# Antibody substitutions against a DegP-like PDZ domain

Our target was the PDZ domain of the probable periplasmic serine endoprotease DegP-like from Pseudomonas putida.

Target sequence: LKKDGKVSRGWLGVVIQEVNKDLAESFGLDKPAGALVAQVLENGPAAKGGLQVGDVILSMNGQPIVMSADLPHLVGGLKDGEKAKLEIIRNG

Starting antibody Fv, each chain numbered sequentially, with HC (heavy) and LC (light) distinguishing its residues from the target's: VH: EVQLVQSGAEVKKPGSSVKVSCKASGGNFEDIFTSWVRQAPGQGLEWMGGILHVVLVANYAQKFQGRVTITADESTSTAYMELSSLRSEDTAVYYCARSYRSGGELYLSWGQGTLVTVSS VL: NFMLTQPHSVSESPGKTVTISCTRSSGSIVVSFVYWYQQRPGSAPTTVIYRGTERPSGVPDRFSGSIDSSSNSASLTISGLKTEDEADYYCQSNVKGKPLKVFGGGTKLTVL

The predicted pose of the binder on its target:
């Protein structure tokens, strides 16, 4: 079983932005939620995992992303090499 | 107030491509989204696609997927729409519609339109 | 995706009130995602309502927008009709979870 909650450092290799009211409206979301991927760092976990600029990350390991700052918190809780399950919105 | 100016009318042959520009100028503003919408003679408005300015990622209506490319140059505040493999039914007026914030207010403004005529 | 259905045409006399409907075929309609555009003959569209009910600066207060969740529709209401209101009117809504937009077929308003 995967174990959440152990403190370890991980990084995902993305630069994220807050999904504010205007961006949420553009994505057809009824309220601000998630983290918008603004950059995917070359050779990082996100690049290897297929994340793309423009994706909106909605949850990680079942934990909802309400504010963009939630993502670094959840990533900081992962062990090195641990896989994370992301729910995303992708435009095409 | 932000002013949207589109490039001039074009006459094109079937099989060619057209690239229409939409420049935003006047004052400080935060671009959000630019849509490209066309209108064939006597017809309604048809959404072709748009670009989200914060990440410069474009999305397209399924009908145009593969033929349309939407881009933007943030340094000149200009959005572009290029439609390839033109045919006579592509004859239309092409509009840009931009949403942006200026002074905390939300605006959704339309360009003047660009007539593209496709004829042999 | 969904469709937005508008009546093809409506007509009414100057000084009266007209309502133009916009019915969404699937998925719930929400105030923040419906826009209304006016297009006079030979002119580019202009925005008269955004987010279902909000009126941009410069649009007369006789234009109003509303949402009816029970019929899954939006409405544009124009009171005190003037001959200059004669135009085509389009509603537009967003696709949930995608930056995609859907336009209604348009309604020709005749003021007689």
């Amino acid at each position: 079983l995967k174990k959440d909650g152990k403190v370890s450092r991980g990084w995902l290799g993305v630069v994220i932005q807050e999904v504010n009211k205007d961006l949420a409206e553009s994505f057809g979301l009824d309220k601000p939620a998630g983290a918008l991927v603004a950059q995917v760092l070359e050779n990082g976990p996100a690049a290897k995992g297929g994340l793309q600029v423009g994706d909106v990350i909605l949850s990680m390991n079942g934990q909802p992303i309400v504010m963009s700052a939630d993502l670094p918190h959840l990533v900081g809780g992962l062990k090195d090499g641990e896989k994370a399950k992301l729910e995303i919105i992708r435009n095409g | 107030e932000v002013q949207l100016v589109q490039s001039g009318a074009e006459v094109k042959k079937p099989g060619s491509s057209v690239k229409v520009s939409c420049k935003a100028s006047g004052g400080n503003f935060e671009d959000i989204f630019t849509s490209w919408v066309r209108q064939a003679p006597g017809q309604g408005l048809e959404w072709m696609g748009g670009i989200l300015h914060v990440v410069l990622v474009a999305n397209y209506a399924q009908k145009f997927q593969g033929r349309v490319t939407i881009t933007a140059d943030e340094s000149t505040s200009t959005a572009y729409m290029e439609l390839s493999s033109l045919r006579s039914e592509d004859t239309a007026v092409y509009y840009c519609a931009r949403s942006y914030r200026s002074g905390g207010e939300l605006y959704l403004s339309w360009g003047q339109g660009t007539l593209v005529t496709v004829s042999s | 995706n969904f469709m937005l259905t508008q009546p093809h045409s409506v007509s009414e006399s100057p000084g009266k009130t007209v309502t133009i409907s916009c019915t969404r075929s699937s998925g719930s309609i929400v105030v923040s995602f419906v826009y209304w555009y006016q297009q006079r003959p030979g002119s580019a569209p202009t925005t008269v309502i955004y987010r279902g009910t909000e009126r941009p600066s410069g649009v007369p207060d006789r234009f109003s927008g509303s949402i009816d969740s029970s019929s899954n529709s939006a409405s544009l209401t124009i009171s005190g009709l003037k001959t200059e209101d004669e135009a085509d009117y389009y509603c537009q809504s967003n696709v949930k979870g995608k930056p995609l937009k859907v336009f209604g077929g348009g309604t020709k308003l005749t003021v007689l």

Nothing was measured in a lab: every structure and outcome here was a computer prediction.

## Round 1

We began with HC Val57 to Trp and LC Asn94 to Glu. The valine had rested on target Val53, and the asparagine had hydrogen-bonded to the Glu25 backbone. The pair left the predicted hold looser than that of the starting design, which remained our template, the best design so far. The variant could not be placed reliably, so contacts offered no explanation.

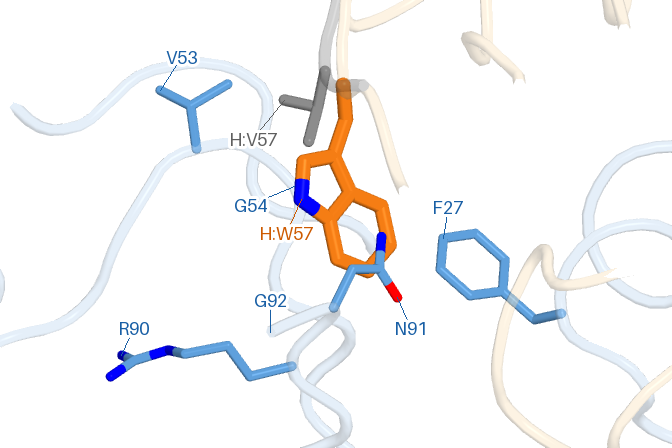
HC Val57 to Trp, overlaid on the earlier pose near Val53, Gly54 and Asn91, with the old side chain gray, the new one orange and target residues blue. Each close-up shows one of several predicted models, with close polar atoms joined by dashes; some don't hold up in repeat predictions, and the text doesn't count them.

## Round 2

Next came HC Thr34 to Val and LC Gly97 to Asn. The threonine had no lasting contact, while the glycine shared a backbone hydrogen bond with Phe27. Under these substitutions, predicted binding was essentially unaffected, and the template stayed. The asparagine kept that bond and reached Ile89, without evident benefit.

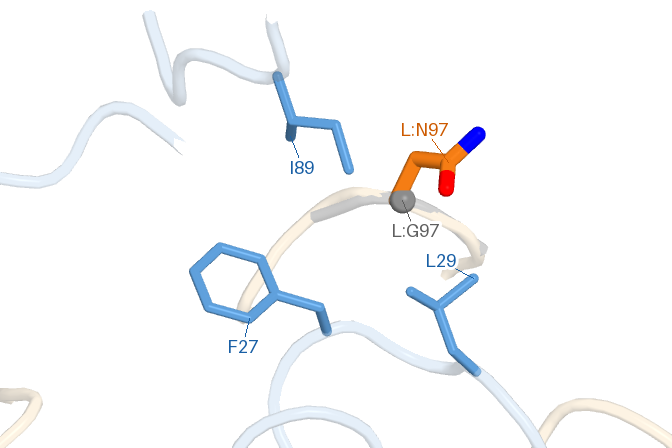
LC Gly97 to Asn, beside Phe27, Leu29 and Ile89.

## Round 3

HC Leu52 to Ile and LC Pro99 to Met changed two neighbours of Phe27, which also touched Leu23 and Asn91, respectively. This variant's computed binding was stronger than the template's, and it became the new template.

The isoleucine traded Leu23 for Ser26, the methionine kept proline's partners, and the LC Gly97 backbone bond moved to Gly28. A better fit around Phe27 seemed plausible, though neither substitution was tested alone.

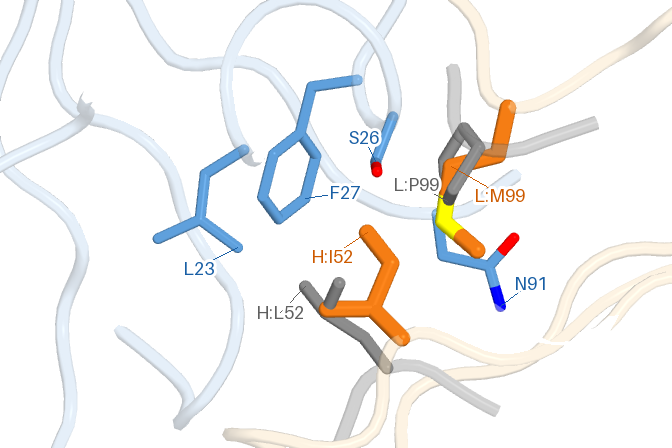
LC Pro99 to Met and HC Leu52 to Ile, around Leu23, Ser26, Phe27 and Asn91.

## Round 4

HC Ile52, lying against Ser26 and Phe27, went to Val, and HC Val55, against Leu36, Val53 and Gly54, went to Glu. Next to the template, the variant was predicted to bind worse and was dropped. The shorter HC Val52 lost Ser26, and the glutamate met Ala38 and Val53. Putting a charge on that nonpolar patch was probably costly.

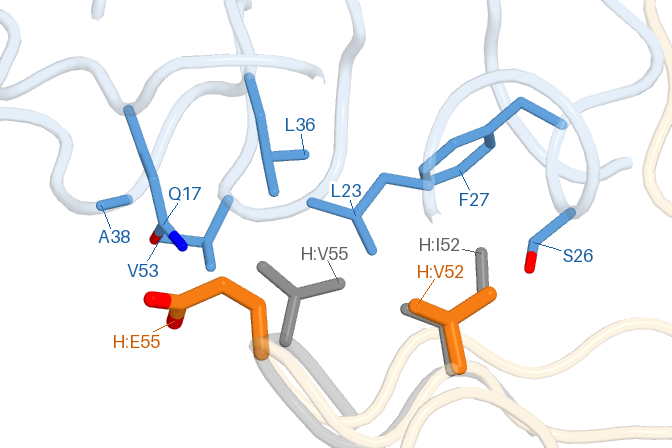
HC Val55 to Glu and HC Ile52 to Val, with Ser26, Phe27, Leu36, Ala38 and Val53.

## Round 5

HC Leu106 to Asp replaced a residue grazing Asp22, and LC Ser32 to Gly replaced one with no stable contact. They left the modelled grip looser, so the template stood. The glycine only brushed Glu25. The aspartate sat near Asp22, suggesting charge repulsion, and HC Arg101 stopped packing there.

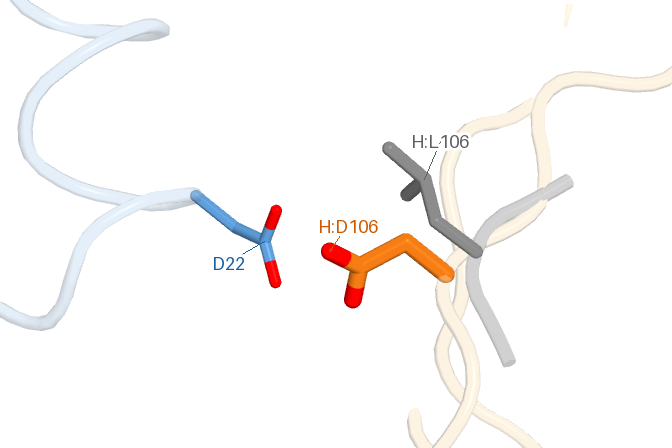
HC Leu106 to Asp, next to Asp22.

## Round 6

Then came HC Val55 to Ile, on the Leu36, Val53 and Gly54 patch, with LC Lys96 to Ser, at the fringe of Gly28. Under this pair, predicted binding was worse, and neither was kept. The isoleucine shifted to Leu36 and Ala38, the serine skimmed Phe27 and Gly28, and LC Val31 lost Asp30. The extra bulk may have fitted the patch poorly.

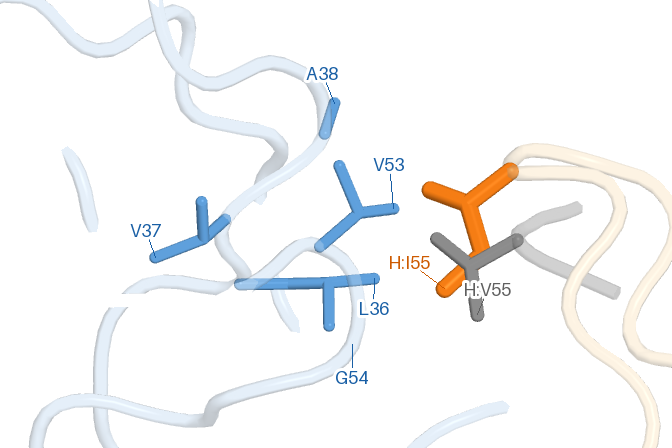
HC Val55 to Ile, among Leu36, Ala38, Val53 and Gly54.

## Round 7

LC Lys96 to Ser appeared again, now with HC Leu106 to Ile; the old residues had lightly touched Gly28 and Asp22, respectively. Computed binding was weaker than that of the template, which stayed. The isoleucine settled against Asp22 as HC Arg101 lost its packing there. The serine, again making only faint contacts, was a suspect common to both rounds, but was never isolated.

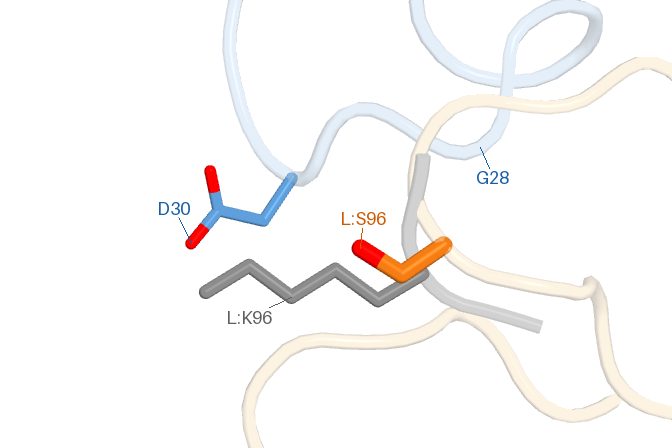
LC Lys96 to Ser, near Gly28 and Asp30.

## Round 8

Here we had HC Ala58 to Thr, at the edge of Asn91, and HC Arg101 to Tyr, at a salt bridge with Asp22. Next to the template, this variant bound worse in the prediction and was set aside. The threonine stayed peripheral, while the tyrosine hydrogen-bonded to Asn20 and Asp22. Those neutral bonds probably could not replace the charge pair.

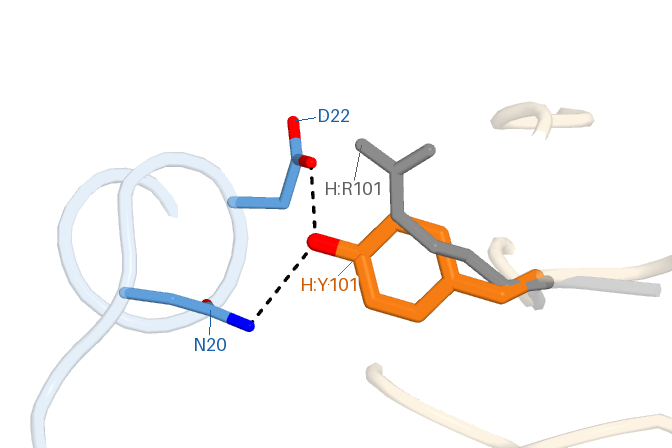
HC Arg101 to Tyr, with Asn20 and Asp22.

## Round 9

LC Phe33, which lay on Glu25 and Asp30, went to Leu, and LC Met99, on Phe27 and Asn91, went to Ile. Together they left the predicted hold tighter, and both entered the template.

The leucine fitted against Glu25, Gly28 and Leu29. The isoleucine kept methionine's partners and added a hydrogen bond from its own backbone to Asn91. Compact hydrophobic side chains may have let both loops seat more closely.

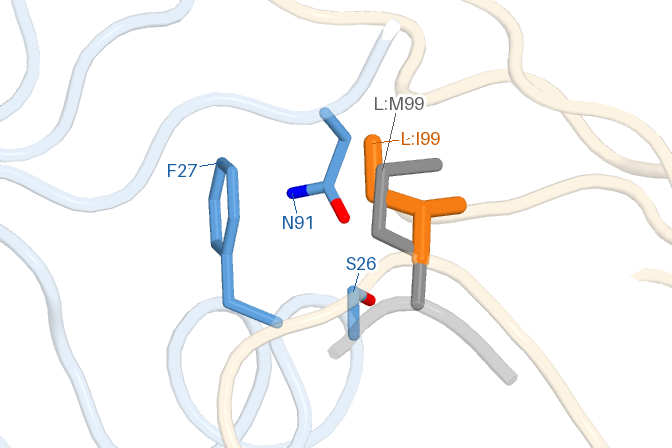
LC Met99 to Ile, beside Ser26, Phe27 and Asn91.

## Round 10

The same positions, with the contacts we just saw, changed again: LC Leu33 to Phe and LC Ile99 to Gly. Under these substitutions, modelled binding was far worse, and the template stood. The phenylalanine retained only Glu25, and the glycine scarcely reached Phe27 or Asn91. Since earlier templates had carried that phenylalanine, losing the side chain at LC 99 likely deepened the fall.

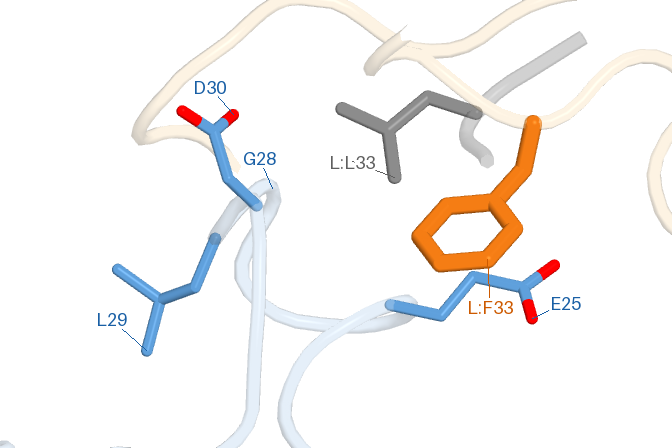
LC Leu33 to Phe, with Glu25, Gly28, Leu29 and Asp30.

## Round 11

HC Ile52 to Val, at Ser26 and Phe27, was now paired with LC Val95 to Ile, which replaced a residue brushing Phe27 and Gly28. This variant's expected binding was on par with that of the template, which was retained. HC Val52 held only Phe27, and LC Ile95 stayed marginal. That tolerance pointed to the glutamate as the likelier problem in round 4.

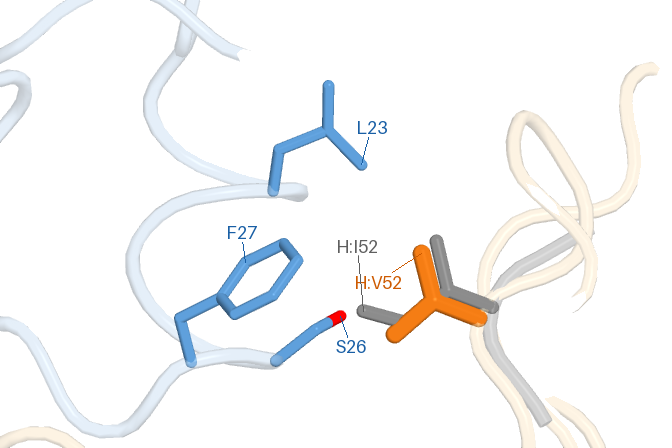
HC Ile52 to Val, near Leu23, Ser26 and Phe27.

## Round 12

HC Val55, then on Leu36, Ala38 and Val53, went to Trp, and LC Val30, on Asp30, went to Lys. Next to the template, the variant was predicted to bind far worse and was discarded. The lysine touched Asp30 without forming a salt bridge. The tryptophan lay against Gln17, Leu23 and Leu36, and LC backbone bonds to Gly28 and Asn91 vanished, as though the large ring had displaced the binder.

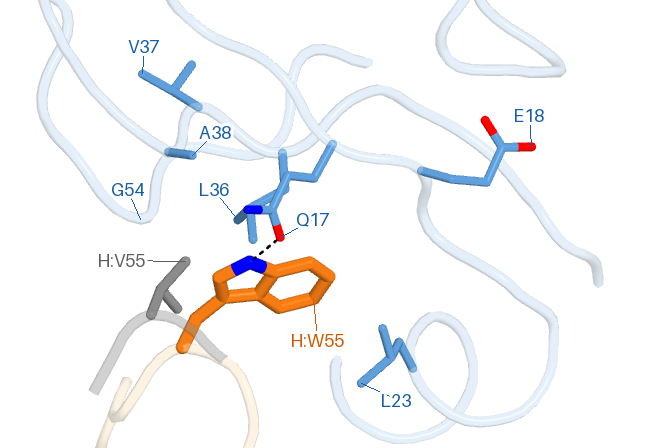
HC Val55 to Trp, among Gln17, Leu23, Leu36 and Ala38.

## Round 13

HC Arg101 to Tyr revisited the Asp22 salt bridge, alongside LC Leu33 to Thr at Glu25, Gly28 and Leu29. They left the computed hold far looser, and neither was kept. The tyrosine again bonded to Asn20 and Asp22, while the threonine merely grazed Glu25. The drop exceeded that of round 8, suggesting that the leucine's packing mattered too.

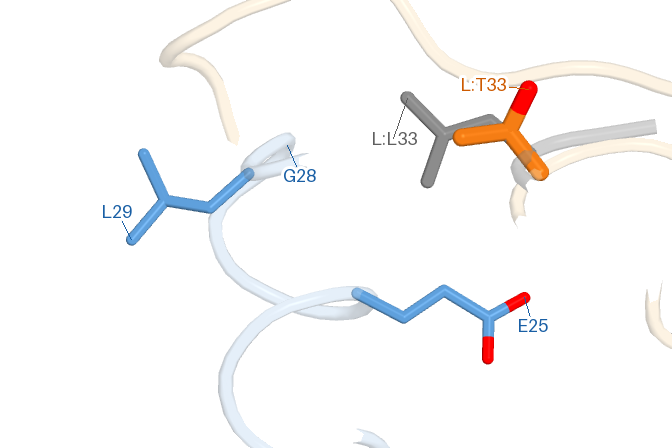
LC Leu33 to Thr, facing Glu25, Gly28 and Leu29.

## Round 14

LC Asn94 to His and LC Lys98 to Gln changed residues bonded to the backbones of Glu25 and Phe27, respectively. Under this pair, predicted binding was about the same, and the template stayed. Both bonds survived, and the histidine also met Gly28. LC 98 bonded through its own backbone, which probably made its side chain less important.

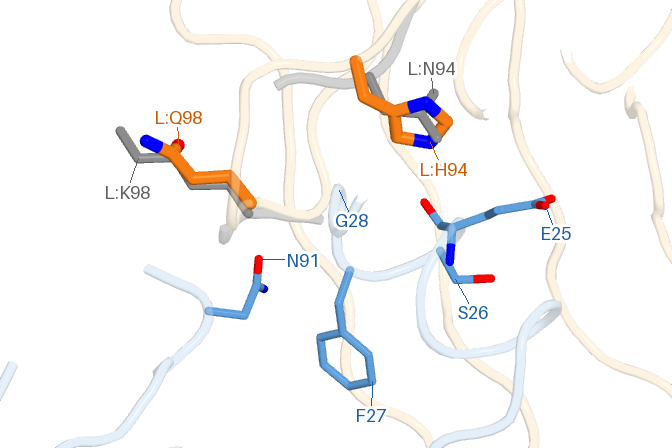
LC Lys98 to Gln and LC Asn94 to His, along Glu25, Phe27 and Gly28.

## Round 15

HC Val54, against Gln17 and Leu23, went to Thr, and LC Ser32, bonded to the Asp30 backbone, went to Arg. This variant's modelled binding was weaker than the template's, so it was dropped.

The threonine hydrogen-bonded to Gln17 but lost Leu23. The arginine kept the backbone bond and formed a salt bridge with Glu25, yet approached Lys21. Lost hydrophobic contact or charge repulsion may have outweighed the new bonds.

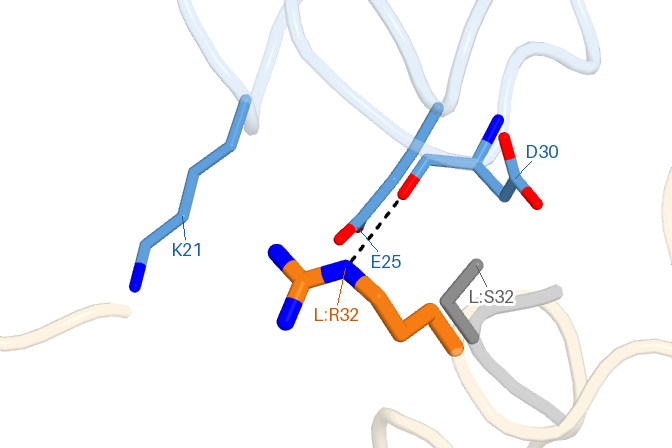
LC Ser32 to Arg, with Lys21, Glu25 and Asp30.

## Round 16

HC Val57 to Thr and LC Val30 to Thr put hydroxyls where valines had touched Val53 and Asp30, respectively. Next to the template, which stayed, the variant was expected to bind worse. Both threonines made only glancing contact, and LC Leu33 lost Gly28 and Leu29. Because threonine resembles valine in shape, polarity was the likely cause.

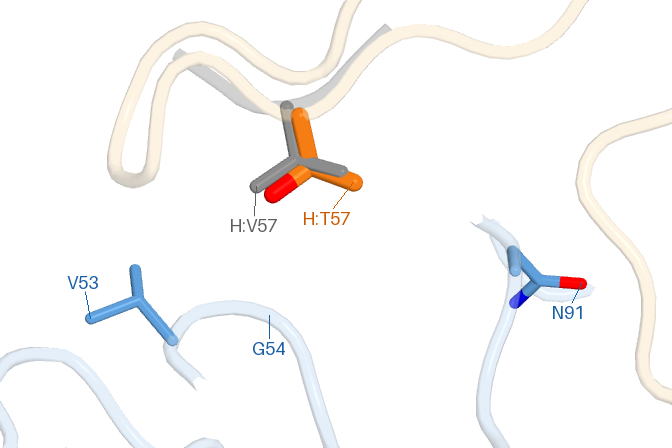
HC Val57 to Thr, near Val53, Gly54 and Asn91.

## Round 17

HC Ala58 to Lys and LC Lys101 to Arg changed two residues without persistent target contacts. They left the predicted hold tighter, and the variant became the template. The arginine lay against Ser26 and hydrogen-bonded to its backbone, the new lysine brushed Asn91 and Gly92, and HC Val57 traded Val53 for Phe27. Arginine's longer reach offered a plausible reason, although the credit belonged to the pair.

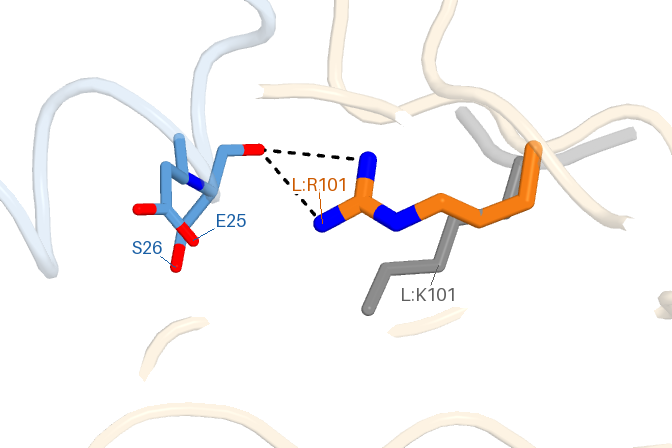
LC Lys101 to Arg, beside Glu25 and Ser26.

## What the predictions favored

The round 17 variant ranked best overall, with predicted binding far better than the start's. It carried HC Ile52, HC Lys58, LC Leu33, LC Ile99 and LC Arg101.

Final sequence: VH: EVQLVQSGAEVKKPGSSVKVSCKASGGNFEDIFTSWVRQAPGQGLEWMGGIIHVVLVKNYAQKFQGRVTITADESTSTAYMELSSLRSEDTAVYYCARSYRSGGELYLSWGQGTLVTVSS VL: NFMLTQPHSVSESPGKTVTISCTRSSGSIVVSLVYWYQQRPGSAPTTVIYRGTERPSGVPDRFSGSIDSSSNSASLTISGLKTEDEADYYCQSNVKGKILRVFGGGTKLTVL

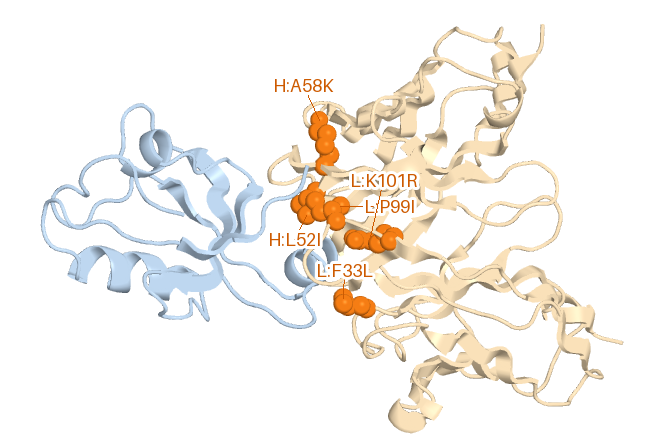
The final complex, with the target pale blue, the binder pale orange and side chains differing from the start as orange spheres.

So what did this target want? Bearing in mind that substitutions always came in pairs, the predictions favored medium-sized hydrophobic side chains around Phe27: Ile or Val at HC 52, Val at HC 57 and Ile at LC 99. They also favored Leu at LC 33 against Glu25, Gly28 and Leu29, and valines at HC 54 and HC 55 over Leu23, Leu36 and Val53.

Around that core, the preferred design met Asp22 and Glu25 with HC Arg101, LC Arg51 and LC Tyr35, the last two never varied. It hydrogen-bonded to the target's backbone through LC Ser32, LC Asn94, LC Arg101 and the main chain of LC 97 and LC 98.

The predictions disfavored variants with bulk or polarity at HC 55 or HC 57, like charges near Asp22 or Lys21, a lost salt bridge at HC 101, or small side chains at LC 33 or LC 99.